# Substitutions in a minibinder against a Thalassomonas endonuclease/exonuclease/phosphatase family protein

The target was an endonuclease/exonuclease/phosphatase family protein from Thalassomonas.

Target sequence: MPKAFSVLSWNIEHLKGKRPDRLFRIVNTIKFENPDIFALYEVEGKTVYNSLLNELPGYSFHITEGPQTQEILVAVKHKFTAFFSQRVEFKSSFSRLRPGAMLSVRIEGQDYSLMFLHLKSQSTPIGLGVRDVQFASIYKLKRKLDKLAGNKQKANFIVLGDFNTMGMNYSGKKYDIPASAELARMDNYIRRRSVAMRRLSKTCPNTWSNGSGSSYPPADLDQVLVAKHLKTRLWHNKLPVNEKDPRFNSGQAEVDIRGWVDQATIEEQDKWIENYSDHCYLYFEVTKPAT

Starting binder sequence: MSLRERRFERFLDALRELLDVEVRVLPGVRRFSASGPLPDGLQVSFSASLSDPPRVTGTVRRGDGPVVPIEISLDDDAEELYRRVKEAYRRAR

The two are predicted to dock like this:
Amino acid sequence: MPKAFSVLSWNIEHLKGKRPDRLFRIVNTIKFENPDIFALYEVEGKTVYNSLLNELPGYSFHITEGPQTQEILVAVKHKFTAFFSQRVEFKSSFSRLRPGAMLSVRIEGQDYSLMFLHLKSQSTPIGLGVRDVQFASIYKLKRKLDKLAGNKQKANFIVLGDFNTMGMNYSGKKYDIPASAELARMDNYIRRRSVAMRRLSKTCPNTWSNGSGSSYPPADLDQVLVAKHLKTRLWHNKLPVNEKDPRFNSGQAEVDIRGWVDQATIEEQDKWIENYSDHCYLYFEVTKPAT
Amino acid sequence: MSLRERRFERFLDALRELLDVEVRVLPGVRRFSASGPLPDGLQVSFSASLSDPPRVTGTVRRGDGPVVPIEISLDDDAEELYRRVKEAYRRAR
Repeated sequence: MPKAFSVLSWNIEHLKGKRPDRLFRIVNTIKFENPDIFALYEVEGKTVYNSLLNELPGYSFHITEGPQTQEILVAVKHKFTAFFSQRVEFKSSFSRLRPGAMLSVRIEGQDYSLMFLHLKSQSTPIGLGVRDVQFASIYKLKRKLDKLAGNKQKANFIVLGDFNTMGMNYSGKKYDIPASAELARMDNYIRRRSVAMRRLSKTCPNTWSNGSGSSYPPADLDQVLVAKHLKTRLWHNKLPVNEKDPRFNSGQAEVDIRGWVDQATIEEQDKWIENYSDHCYLYFEVTKPAT
Repeated sequence: MSLRERRFERFLDALRELLDVEVRVLPGVRRFSASGPLPDGLQVSFSASLSDPPRVTGTVRRGDGPVVPIEISLDDDAEELYRRVKEAYRRAR
């Protein structure tokens, strides 16, 4: 099925202007992947923004504006007309949290709304609770967009980024909520007819790793939600060298996870994480609707 | 809706017309930016914030050329904005 557009989404772990080596590596990755739209999370300061503008002249850039040092940067190829707005409800009344970064773009006569999120972290009760409120804001926004699209077609809505879906640890472990349960709860809400969305499968579920020396296992933090009617290209599943479950290397998925998952050895994984990010980047292609 | 909010919404409508799109933006937007192509290979980018007074910035470039700031009036319609874009680019040559 022909591509409508490609998207790259990457939490770049506190990218600052004082790390020109990492900035160079990130720029080269984006040039190689050549996405139509990309988002970077944890972008820190105007120096990084200006460097990206100069190094990637084929893109128009949009960035969240707040008192925090960690912003969401969204880029779109010049040929596309785009509107970018910030959704304050995703801060959930916390000044330190990011707004939802919303890009409205017109591609080949179709309107798409992409929302890029960097949600509340932590596996505490407050962390889980704030994320649950942020998820509810996604469901509410989808219903609003569908109303604006009218009765004939649901909105072309895509929500993606670092959801920090790490579950909850609670005193004594009796009441712990695993990350899979947090995701299952979200899946239940988005598939309801009033929301009509689905969560895309990934070629590797785990998107985050703190390396082989960490006591924290890899985690399923980055997600892509799409309006149910949208279709995507499929990619072969991957088996990262640090993954023991052979089912990861079978079948296909809708989002290709790239980065430390592609490294041939544990040592190469750790080096990639140190030199690029603790997150892999997400790459996917939305296909044109059937005629 | 206040005078400041009406002026801001009018400017948003001028940008939509300039960029020749029907992209809908949800009501109550307090900050936005927009970008897109114009004739003759020009690329524009605008950023606006609903403050007191409202703030707006804009830039234009052609291909890989330098990014040039645009002098903007919030009361410009799309035709006046286009003239300002072209004037900014001409001055930078």

Nothing was tested experimentally; all structures and effects on binding are a model's predictions.

## The first strand and the loop leading into it

The design with A34R+G36I, both in the binder's first strand, ranked far lower than the starting binder. A34 had rested against target F83, and G36 had grazed target H78, F80 and T81; afterwards the binder could not be placed reliably. Bulk or charge may have disrupted pairing with the neighbouring target strand, but neither substitution was isolated.

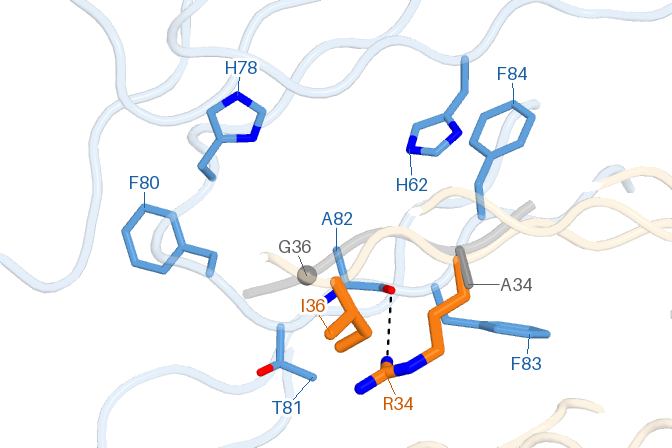
A34R+G36I near target H78, F80, T81 and F83, with old side chains gray, new ones orange and target residues blue. Here and below, any dashes link polar atoms that lie close in one sampled model; the discussion ignores those that don't recur across predictions.

P37S+E79R ranked level with the starting binder, which was kept. In the first strand, S37 exchanged proline's contact with target K79 for a hydrogen bond to the backbone of target H78, perhaps an even trade. Binder position 79, in the second helix, made no lasting contact with either charge.

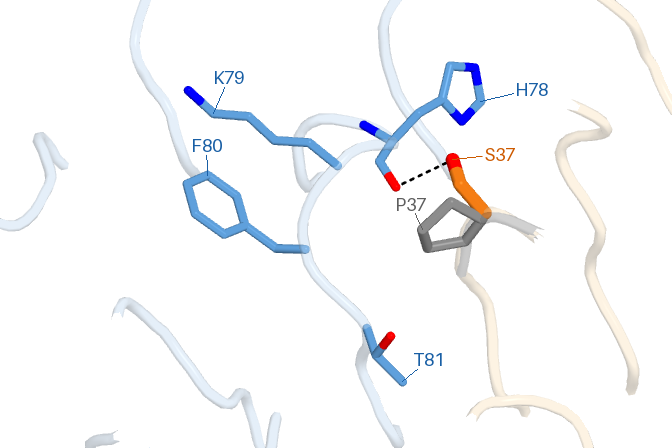
P37S beside target H78 and K79.

V23G+V68I came out ahead in the prediction and became the best design so far. Loop residue V23 had lain against target F83 and S104, whereas glycine only brushed F83; loop position 68 engaged the target in neither form. Binder E22 gained a salt bridge to target R106 and contact with D111, while binder R16 and A34 lost target F83 and L19 lost target T81. Glycine may have let the loop resettle, although these mixed changes did not clearly explain the gain.

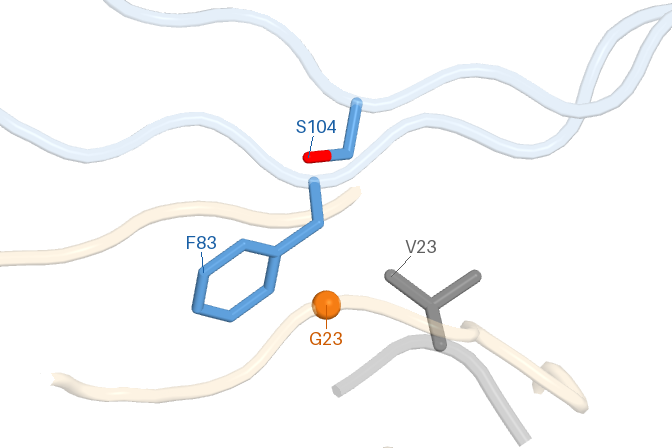
V23G near target F83 and S104, with the old binder laid onto the new pose.

Added to that design, L15I+V21F was expected to enhance affinity and was carried forward. In the first helix, I15 reached target F83, where leucine had made no stable contact. In the loop, F21 kept valine's contact with target T81 and extended to F83, S104 and V105, suggesting that the ring covered this partly hydrophobic surface more fully. Binder R16 and L19 regained their contacts and R24 formed a backbone hydrogen bond to target S104. Binder D20 lost a salt bridge to target R106, and E22 moved away from the like-charged target D111. Neither substitution could be credited alone.

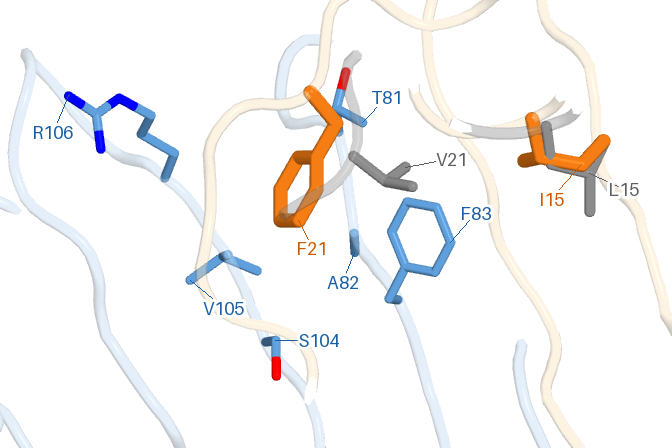
L15I+V21F with target T81, F83, S104 and V105.

L26Q+S33N fell far behind the best design so far. Loop residue L26 had nestled among target R87, M102, K144, L145 and L148, but glutamine only skimmed R87. In the first strand, N33 kept the backbone pairing with target F84 and still touched H62, yet the hydrogen bonds from binder positions 33 and 35 to H62 disappeared. A polar amide probably suited the largely nonpolar pocket poorly, though either loss could have mattered.

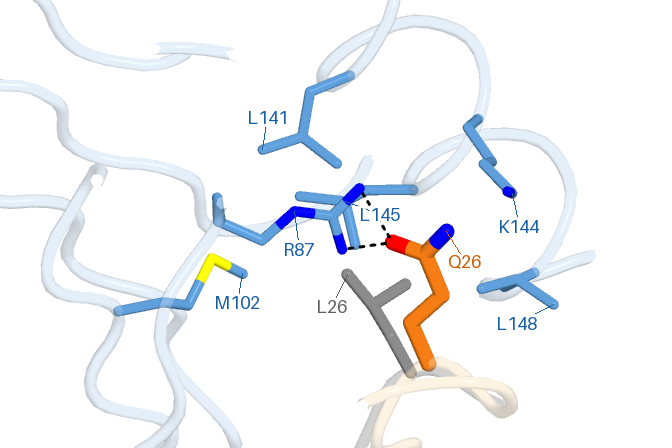
L26Q among target R87, M102, K144, L145 and L148.

L26T+R61G was expected to reduce affinity and was set aside. T26 made only marginal contact with target R87 and M102, and glycine removed the third strand's contact between R61 and target P57. Threonine, shorter and more polar than leucine, apparently also failed to fill the pocket, although R61G may have shared the cost.

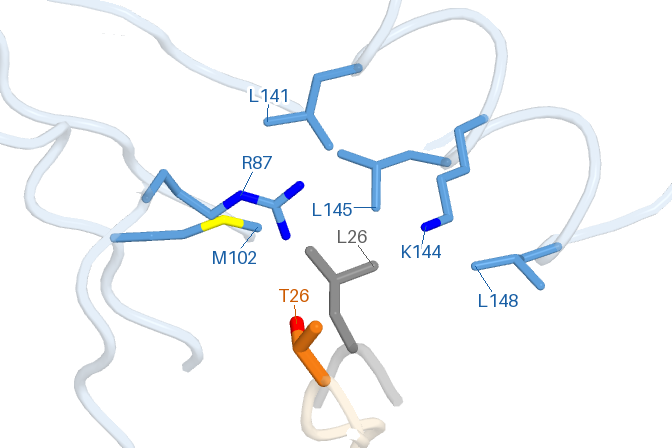
L26T with target R87, M102, L145 and L148.

With R24H+D64I, the ranking was essentially unchanged, and the pair was not kept. In the loop, H24 replaced arginine's backbone hydrogen bond to target S104 and contact with A149 by leaning on target L148 and hydrogen bonding to its backbone. In a later loop, I64 met target P57 as aspartate had. Binder I15 lost target F83, and the gains and losses seemingly cancelled.

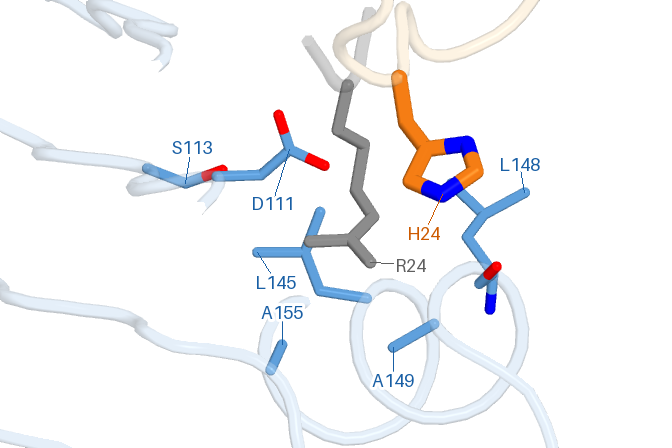
R24H near target L148 and A149.

L12S+F21L came out about even and was not adopted. In the first helix, the smaller S12 still touched target F83. L21 retained target F83 and V105 while trading T81 and S104 for A82 and R106. Although binder I15, R24 and R61 each lost an interaction, leucine appeared an adequate hydrophobic replacement for the ring.

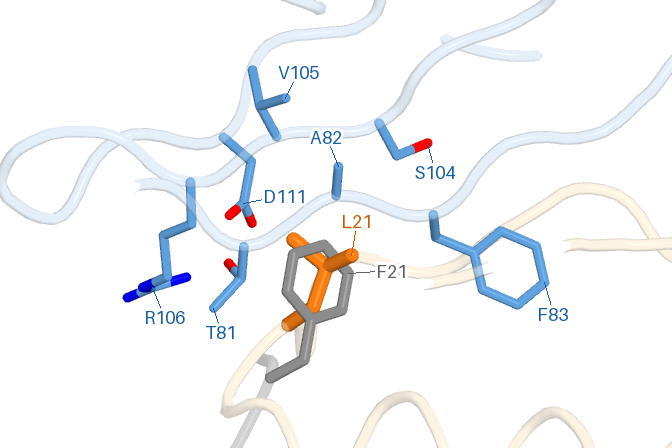
F21L against target A82, F83, V105 and R106.

R16F+L26F left predicted affinity much the same, so the best design so far stood. In the first helix, F16 lay against target F83 as arginine had, while binder I15 lost that contact. F26 kept target R87, K144, L145 and L148, exchanging M102 for L141. Together with the glutamine and threonine designs, this suggested that the pocket favored a large hydrophobic side chain, whether aliphatic or aromatic.

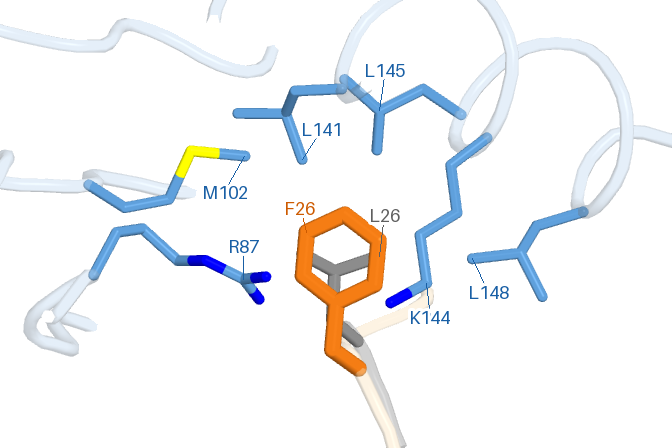
L26F among target R87, L141, K144, L145 and L148.

## The sheet around target H62

R24I+S45L ranked higher and became the best design so far. Loop residue I24 lost arginine's contact with target A149 but kept the backbone hydrogen bond to S104. In the second strand, L45 reached target H62, where serine had made no lasting contact. Binder V67 gained target L53, while I15 and R16 left target F83 and E22 ceased resting on target R106. Leucine against the histidine ring was a plausible source of the gain, but was not examined alone.

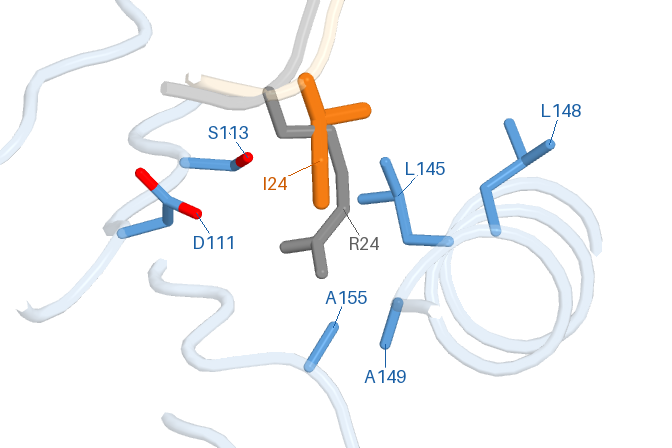
R24I near target D111, L148 and A149.

S33Y+G36H, both in the first strand, came out behind that design and was dropped. Y33 preserved backbone pairing with target F84 but replaced serine's hydrogen bond to H62 with simple contact. H36 hydrogen bonded to target T81, which glycine had scarcely reached. Binder S35 and L45 lost their interactions with H62, and R61 lost target P57. The larger residues may have crowded the sheet, outweighing new backbone hydrogen bonds from binder L19 and D20 to target R106.

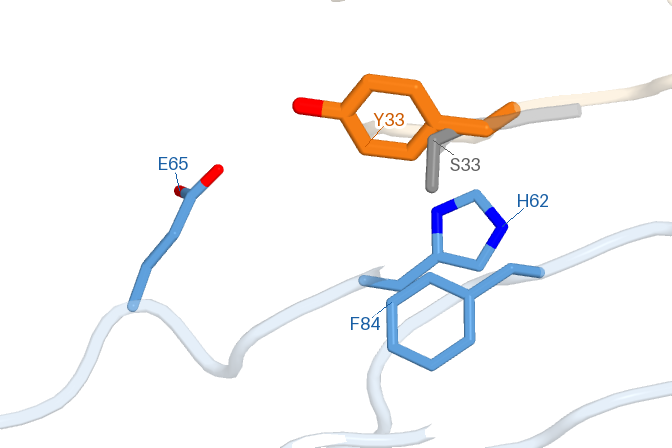
S33Y beside target H62, E65 and F84.

## The interface rim and the surface around target F83

V67I+I70V made no appreciable difference to the ranking and was not retained. Both were conservative loop substitutions: I67 touched target L53 as valine had, and position 70 remained unengaged. A new salt bridge between binder R55 and target E65 brought no evident advantage.

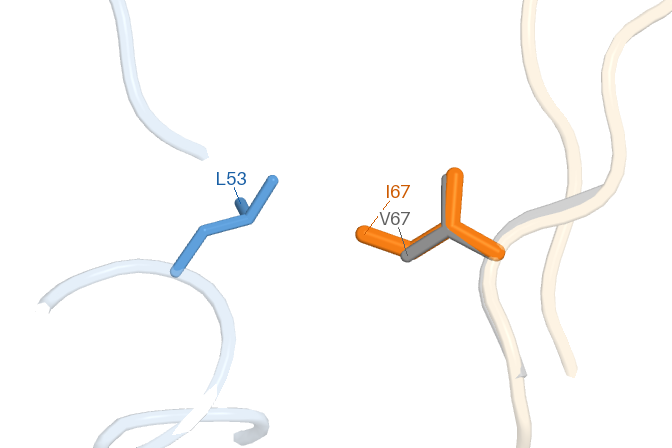
V67I beside target L53.

E22R+A34I ranked alongside the best design so far without replacing it. In the loop, R22 rested on target R106 and formed a backbone hydrogen bond with it, where glutamate had only brushed R106 and D111. In the first strand, I34 kept alanine's contact with target F83, suggesting room for a larger nonpolar residue.

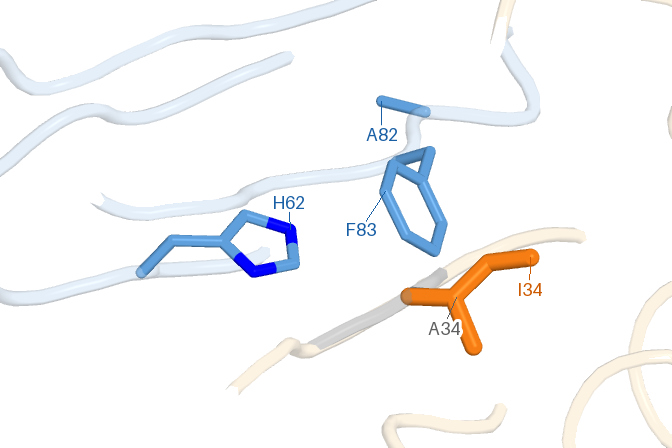
A34I with target H62, A82 and F83.

R16K+A34I was likewise neutral in the prediction and was not kept. Helix position 16 had no stable target contact with either basic residue, and I34 again met target F83. Binder E22 gained a salt bridge and a backbone hydrogen bond to target R106, again without evident benefit from added contacts there.

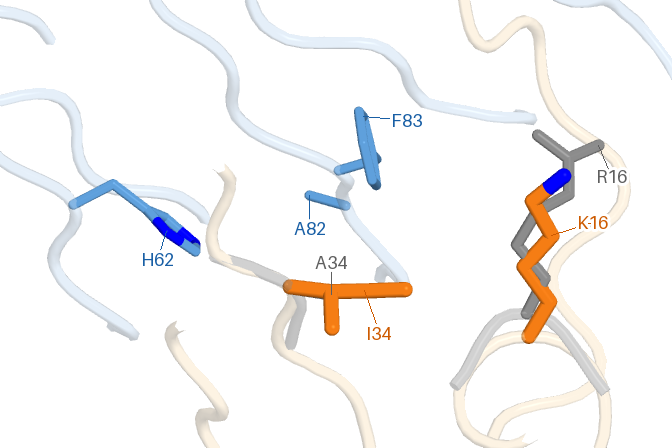
R16K+A34I with target H62, A82 and F83.

For V25I+D64W, little change in affinity was expected, and the best design so far remained. Both loop positions kept their partners, target F83 for I25 and target P57 for W64, so the added bulk reached nothing new. Binder V29 gained target F83, while L26 lost target M102.

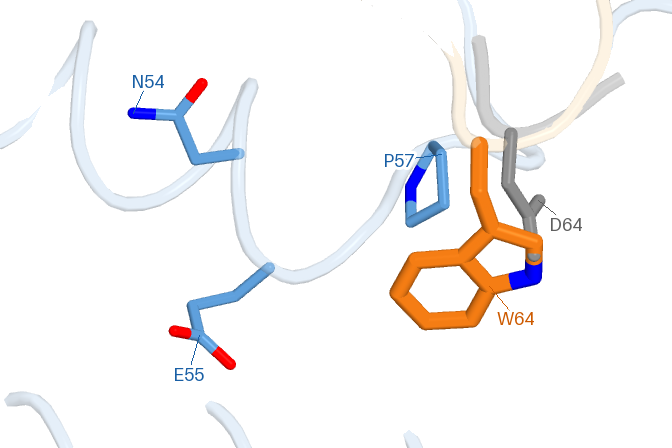
D64W near target N54, E55 and P57.

S47A+T57S ranked about the same and was not carried forward. These positions, in the binder's second and third strands, made no persistent target contact before or after, consistent with the result. Binder E22 again gained a salt bridge to target R106.

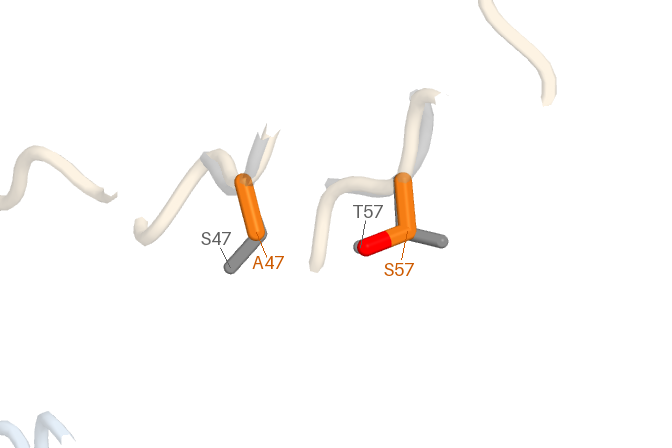
S47A+T57S, with no target residue close enough to be drawn.

P27R+A34R was expected to reduce affinity sharply and was discarded. Loop residue P27 had grazed target R87, whereas R27 found no stable partner; R34 still lay against target F83. The contacts did not explain so large a drop. Both designs containing A34R fared badly while A34I was tolerated, hinting that a long, charged side chain was unsuitable there, though losing proline's rigidity may also have contributed.

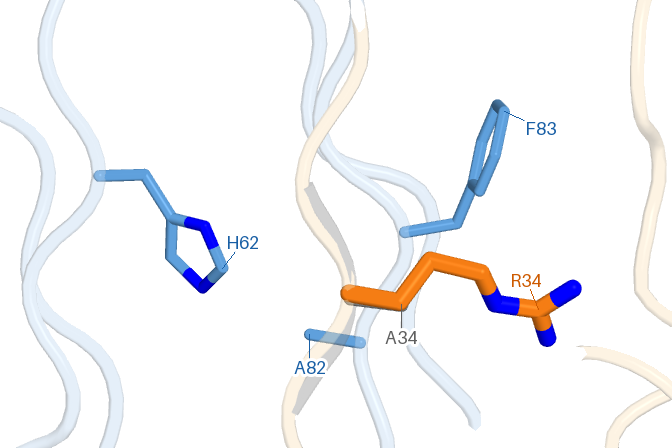
A34R beside target H62, A82 and F83.

## The interface as a whole

The best design overall carried L15I+V21F+V23G+R24I+S45L+V68I. It ranked far higher than the starting binder, and its interface was predicted with confidence.

Final binder sequence: MSLRERRFERFLDAIRELLDFEGIVLPGVRRFSASGPLPDGLQVLFSASLSDPPRVTGTVRRGDGPVIPIEISLDDDAEELYRRVKEAYRRAR

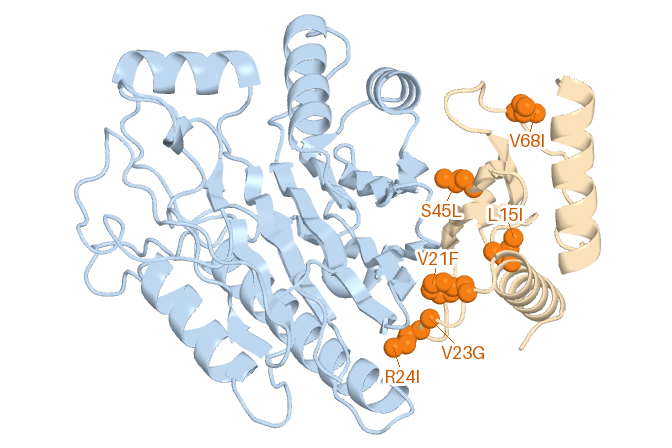
The final complex, with the target pale blue, the binder pale orange and side chains differing from the start as orange spheres.

The predictions favored a binder strand paired with target F84 and A82 through the backbones of positions 33 and 35, with serines at both hydrogen bonding to target H62. They also favored leucine or phenylalanine at binder position 26, facing target R87, K144 and L145, and at position 21, beside target F83. Alanine or isoleucine suited binder position 34. Binder G23 and L45, the latter against target H62, each belonged to a higher-ranking pair, while extra bulk at the rim offered no predicted advantage.

The changes to avoid, each inferred from paired substitutions, were polar residues at binder position 26, arginine at 34, and larger replacements for S33 or G36.